# Mutating a nanobody against a YchJ-like domain

The target was a YchJ-like middle NTF2-like domain-containing protein from Chlamydiota.

Target sequence: MKCLCHSGLPHSECCGPYHARKILPESALQLMRSRYSAYAYKHPEYIIATTHPENPFFSKDSAAWTESILQFCKKTEFRGLKILEFVEGDQEAFVTFLAHIFQNGKDVSFQETSRFIKVGDRWLYHSMQ

Starting nanobody, numbered sequentially along the chain: QVQLVESGGGLVQAGGSLRLSCAASGFTFSDYNVHWYRQAPGKEREWVAAITSIGNTTHYADSVKGRFTISRDNAKNTVYLQMNSLKPEDTAVYYCNVVRVSAGFFAEEYWGQGTQVTVSA

Folding the sequences together gives this model.
Amino acid sequence: MKCLCHSGLPHSECCGPYHARKILPESALQLMRSRYSAYAYKHPEYIIATTHPENPFFSKDSAAWTESILQFCKKTEFRGLKILEFVEGDQEAFVTFLAHIFQNGKDVSFQETSRFIKVGDRWLYHSMQ
Amino acid sequence: QVQLVESGGGLVQAGGSLRLSCAASGFTFSDYNVHWYRQAPGKEREWVAAITSIGNTTHYADSVKGRFTISRDNAKNTVYLQMNSLKPEDTAVYYCNVVRVSAGFFAEEYWGQGTQVTVSA
Repeated sequence: MKCLCHSGLPHSECCGPYHARKILPESALQLMRSRYSAYAYKHPEYIIATTHPENPFFSKDSAAWTESILQFCKKTEFRGLKILEFVEGDQEAFVTFLAHIFQNGKDVSFQETSRFIKVGDRWLYHSMQ
Repeated sequence: QVQLVESGGGLVQAGGSLRLSCAASGFTFSDYNVHWYRQAPGKEREWVAAITSIGNTTHYADSVKGRFTISRDNAKNTVYLQMNSLKPEDTAVYYCNVVRVSAGFFAEEYWGQGTQVTVSA
């Protein structure tokens, strides 16, 4: 099965190992793709685990946060992902991408430059620019 | 603070035209997809039209396609709905709605207060 991150690779050779927590993404780009597919595959625990504590929507109420992620996933069709730019430093990275998504049949596609921070050996999603 | 203010509603005879505006402030307007919804008395709110933040792609409900045109002016933080060939069935309160989804994949959504459009036979 092709991965829902739209890499063109089988899921088992792309995001599957990250979602199973067998290995960590080696780059912010791999993390970003794995988060996109985690939403598409409805893995809220992966989203929570890969969000930096300084993110404005970070919540210690993990039950409520899990439910909000699942509601978002349920109403959303994840139709495409295009990487436009990737800039990676030692401890900080930026990924600019176009997410092609629909909600309840309505086009809500967006472009974002996302900031990622490395903490130890883990890349985490920090914030949008 | 986020504000969305609709204007341009009013009373018009069937076959007439109106142009609605939605003026935005308090956020980066160009980042948001904009939708128009309408709600007739005793009915559920229905989607009318959308214009995306990326590429200014437009979408229309079948009931208004060919008669309504959505457009945006990001320099003025304003979206417009040009309504031509109006029918009594178009009578409703029209709401502007802005949506931005982020990489955290939480939707930021805001609604205006609405503007009344009344189309007389």

All structures and outcomes here come from prediction, and no affinity was measured.

## 1. S102Y

Binder S102, in CDR3, only grazed target F110, E112 and M128. With tyrosine there, computed binding was about the same, and the starting design remained the parent. The ring lay against target M128 while binder R100 lost its contact there, so one interaction may simply have replaced another.

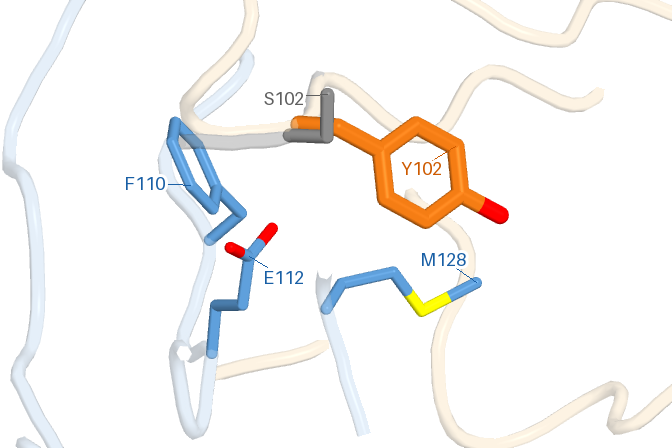
S102Y near target F110, E112 and M128, with the old side chain gray, the new one orange and target residues blue. Throughout, dashed lines are the polar contacts of just the one model drawn; a bond that most other predictions lack is treated as absent in the text.

## 2. G104D

Further along CDR3, G104 made only glancing contact with target Y39 and Y125. The aspartate mutant was a better predicted binder and became the parent. D104 hydrogen-bonded to target N55 and Y125 and rested against F57 and Y125. Its carboxylate probably gave the loop a polar anchor, outweighing the loss of binder R100's contact with target M128.

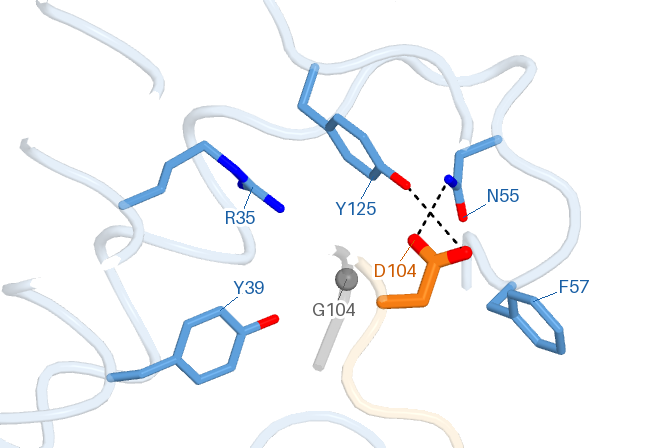
G104D among target R35, Y39, N55, F57 and Y125.

## 3. H35Y, D104Y and F105V

H35, in CDR1, touched target K106. In CDR3, D104 bonded to target N55 and Y125, and F105 sat among target Y39, F72, F78 and F110. The triple mutant ranked worse and was dropped.

Binder Y35 added a hydrogen bond to the target D107 backbone, Y104 kept the bond to N55 but not to Y125, and V105 reached only F57. Losing the phenylalanine's aromatic contacts was a plausible cost, though no mutation was tested alone.

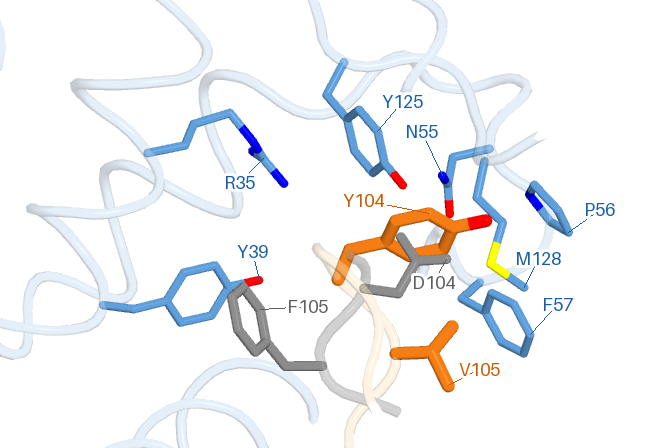
D104Y and F105V near target Y39, N55, F57 and Y125.

## 4. T52I and S53A

In CDR2, T52 leaned on target D107 and S53 just brushed target S109. This pair came out ahead in the prediction and was carried forward.

I52 still touched D107, and A53 had no consistent partner. Elsewhere, binder H35 gained a hydrogen bond to the target D107 backbone and binder S102 one to target E112, while the CDR3 phenylalanines lost contacts. Removing the hydroxyls may have let the nanobody settle differently, but the local contacts did not explain the gain.

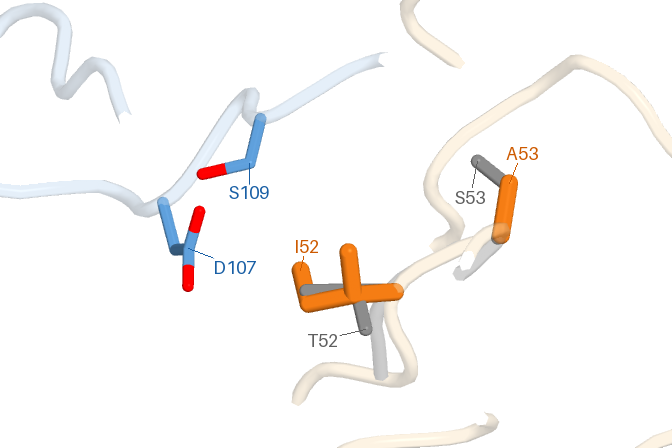
T52I and S53A beside target D107 and S109.

## 5. N33A, D104G and E109D

N33, in CDR1, hydrogen-bonded to the backbone of target V108 and S109. In CDR3, D104 bonded to target N55, Y125 and the M128 backbone, while E109 had no lasting contact. Computed binding went up, and this mutant became the parent.

The nanobody shifted on the target. Binder A33 and D31 now made backbone-to-backbone hydrogen bonds with target S109 and Q111, and binder Y32 met target F110. G104 bonded to target Y125 through its backbone, D109 merely skimmed target K106, and binder H59 let go of target D107. A smaller residue at 33 may have let CDR1 pair with the target strand, although the three effects could not be separated.

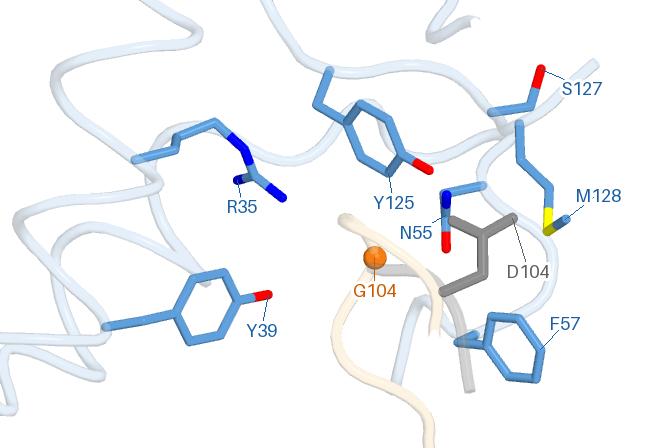
D104G near target N55, F57, Y125, S127 and M128.

## 6. A33Y

Binder A33 nestled against target V108 and shared a backbone hydrogen bond with S109. Tyrosine made a far poorer predicted binder, so the parent stood. Y33 touched target D107 and S109 without that bond, and the binder's D31 and I52 also lost packing. The ring was probably too bulky for the two backbones to stay close.

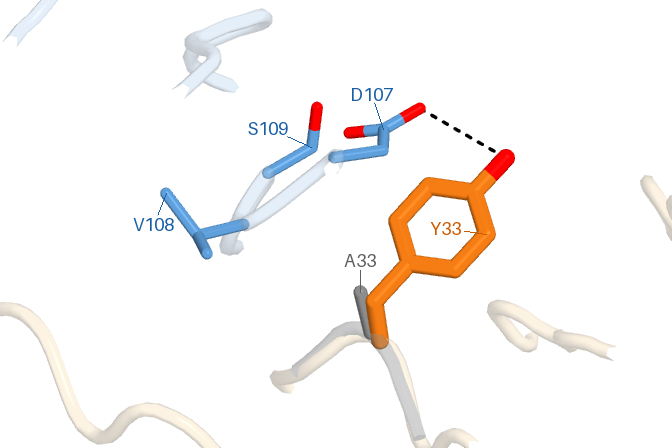
A33Y beside target D107, V108 and S109.

## 7. G104D and A107R

In CDR3, the G104 backbone bonded to target Y125, and A107 touched target F72. The double mutant came out behind in the prediction and was not kept.

D104 recovered its bonds to target N55 and Y125, and R107 traded F72 for a hydrogen bond to target Q103. Binder H59 returned to target D107, but binder Y32 left target F110, and H35 and Y37 lost their packing against target K106. Either the arginine was disruptive, or the aspartate that helped earlier no longer suited the shifted pose.

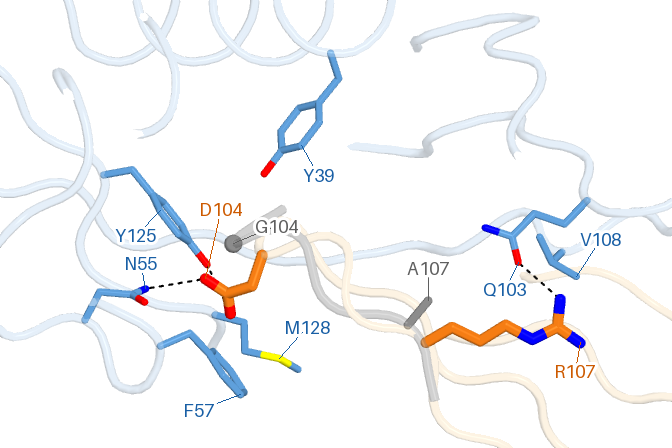
G104D and A107R with target N55, F57, Q103 and Y125.

## 8. I52L, S102T and F105I

Binder I52 touched target D107, S102 hydrogen-bonded to target E112 and Y125, and F105 lay among target Y39, S68, I69 and F72. Computed binding fell sharply, and the parent was retained.

L52 kept its contact, but T102 lost both bonds despite having a hydroxyl, and touched target M128 instead. I105 held Y39 and F72 but not S68 or I69. Either CDR3 loss could have contributed, and the leucine could not be cleared.

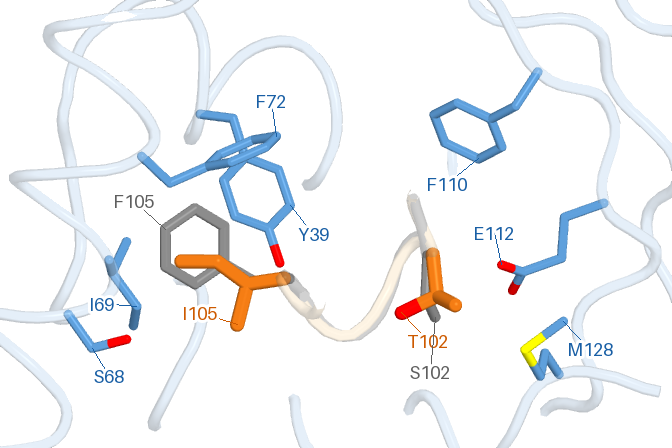
F105I and S102T near target Y39, S68, I69, F72, E112 and M128.

## 9. I54M

I54, in CDR2, rested against target Q111. The methionine mutant ranked far worse and was set aside. It could not be placed reliably on the target, leaving no contacts to explain the drop. A compact, branched side chain may suit this strand surface better than a long, flexible one.

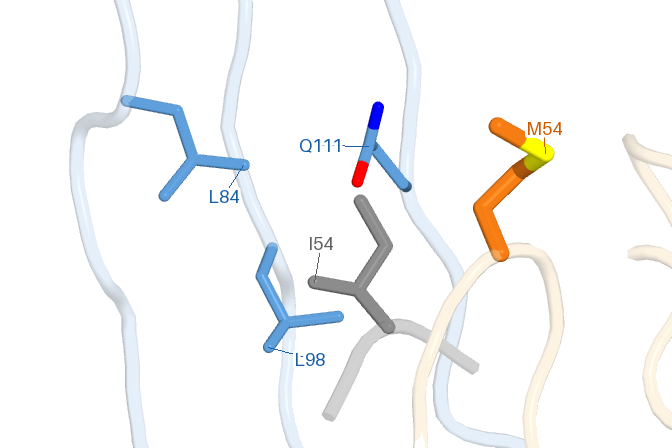
I54M near target L84, L98 and Q111.

## 10. D31N, V99I and S102K

Binder D31 held target Q111 through both backbone and side-chain hydrogen bonds, V99 in CDR3 touched target V108, and S102 bonded to target E112 and Y125. Together these mutations were expected to reduce affinity greatly, and none was kept.

N31 retained the backbone bond but not the side-chain one, and I99 added contact with target K106. K102 lay against target M128, with no bond to E112 despite their opposite charges. Binder A103 also lost its hold on target R35 and F97, suggesting that the CDR3 tip had been dislodged.

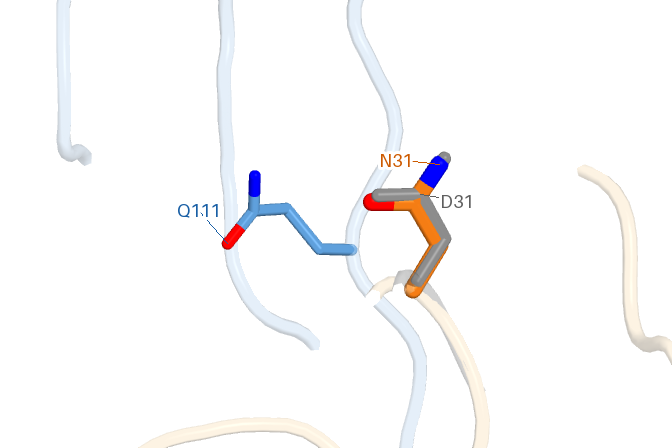
D31N beside target Q111.

## 11. A33N and A103F

Binder A33 paired with the target S109 backbone. A103, in CDR3, touched target F97 and Y125, and its backbone hydrogen-bonded to target R35, Y39 and E112. This mutant was a much poorer predicted binder, and the parent stayed.

F103 entered an aromatic cluster of target Y36, Y39, F72, F97 and F110, but the backbone bonds disappeared. N33 bonded to the S109 backbone, and the pose shifted, taking binder D31 and Y32 off target Q111 and F110. The added aromatic packing apparently could not repay the losses in both loops.

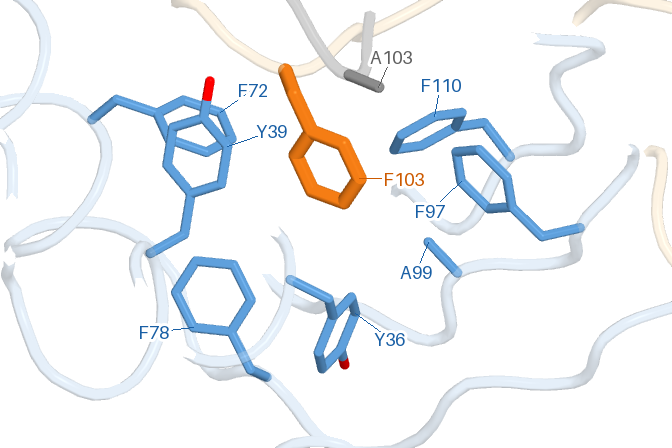
A103F among target Y36, Y39, F72, F97 and F110.

## 12. D31L, A53Q and I54Y

Binder D31 bonded to target Q111, while A53 and I54 in CDR2 touched target F110 and Q111, respectively. The mutant finished far behind in the prediction and was discarded. No dependable pose emerged. Leucine cannot make the aspartate's side-chain bond, and the larger CDR2 residues may have crowded the strand, but both explanations were conjecture.

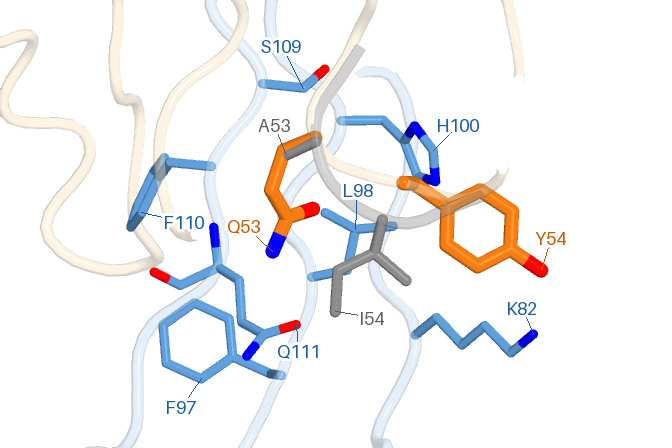
I54Y and A53Q laid onto the parent's pose, near target L98, S109, F110 and Q111.

## 13. G104P

Binder G104 hydrogen-bonded to target Y125 through its backbone. With proline, computed binding went down steeply, so the glycine stayed. P104 bonded to target Y39 instead and touched F57, while neighboring A103 lost its bond to target R35 and its contact with F97. Proline lacks an amide hydrogen and restricts the backbone more than glycine or aspartate, which probably distorted the loop.

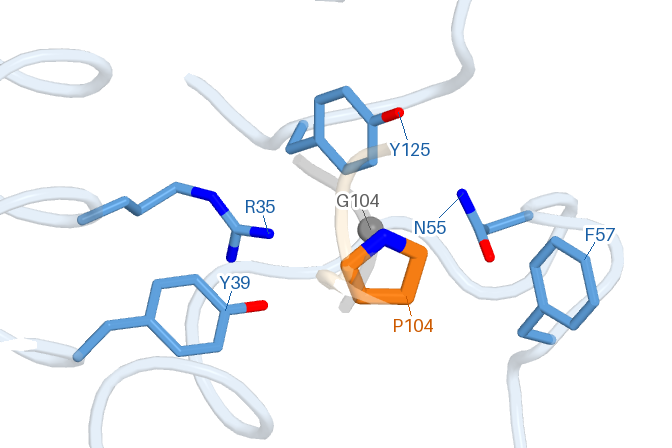
G104P among target R35, Y39, F57 and Y125.

## 14. A33W

Binder A33 sat against target V108, its backbone paired with S109. Tryptophan was expected to reduce affinity severely and was not adopted. The mutant had no trustworthy placement, but the result agreed with A33Y in suggesting too little room for a large ring.

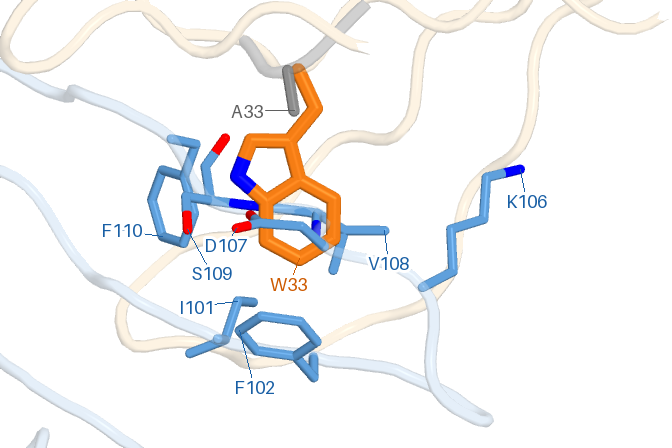
A33W laid onto the parent's pose, near target D107, V108, S109 and F110.

## 15. I52L and S102V

Binder I52 touched target D107, and S102 bonded to target E112 and Y125. The pair ranked far worse, leaving the parent unchanged.

L52 still met D107, whereas V102 exchanged the hydrogen bonds for contact with target F57 and M128. Binder A103 lost its bond to target R35, and binder A33 slipped off target V108. Serine probably mattered once it had formed those bonds, which it lacked when S102Y proved neutral. However, every later replacement came with other mutations, twice including I52L.

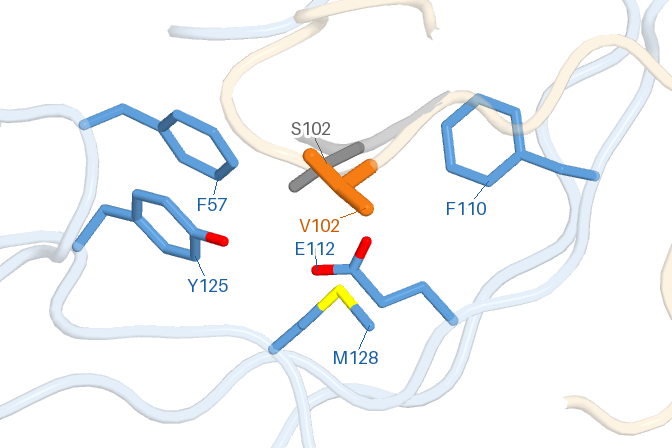
S102V near target F57, E112, Y125 and M128.

## What the target wants from a binder

The best design was mutant 5, carrying N33A, T52I, S53A and E109D, with position 104 back to glycine. It was a far better predicted binder than the start, with moderate confidence in its modelled interface.

Final sequence: QVQLVESGGGLVQAGGSLRLSCAASGFTFSDYAVHWYRQAPGKEREWVAAIIAIGNTTHYADSVKGRFTISRDNAKNTVYLQMNSLKPEDTAVYYCNVVRVSAGFFAEDYWGQGTQVTVSA

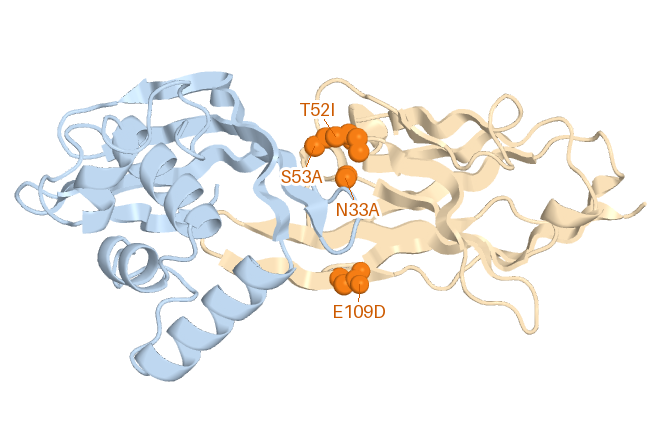
The final complex, with the target pale blue, the binder pale orange and side chains that differ from the start as orange spheres.

Along target K106 to Q111, the predictions favor a close approach with backbone pairing. Binder position 33 should be small, and aspartate at 31 bonds to target Q111. Binder Y32 and A53 cover target F110, isoleucines at 52 and 54 meet target D107 and Q111, and binder H35, Y37 and N97 surround target K106.

In CDR3, the predictions favor small residues flanked by hydrophobic ones. Serine at 102 bonds to target E112 and Y125, while alanine at 103 and glycine at 104 let the backbone reach target R35, Y39, E112 and Y125. Aspartate at 104 clearly helped only in the earlier pose. Binder V101, F105 and A107 gather around target F72, and binder F106 covers target F57.

The clearest things to avoid, each tested alone, are large aromatics at binder position 33, methionine at 54 and proline at 104. Combined mutants also argue, less firmly, against replacing S102 in the final pose, enlarging A103 or shrinking F105.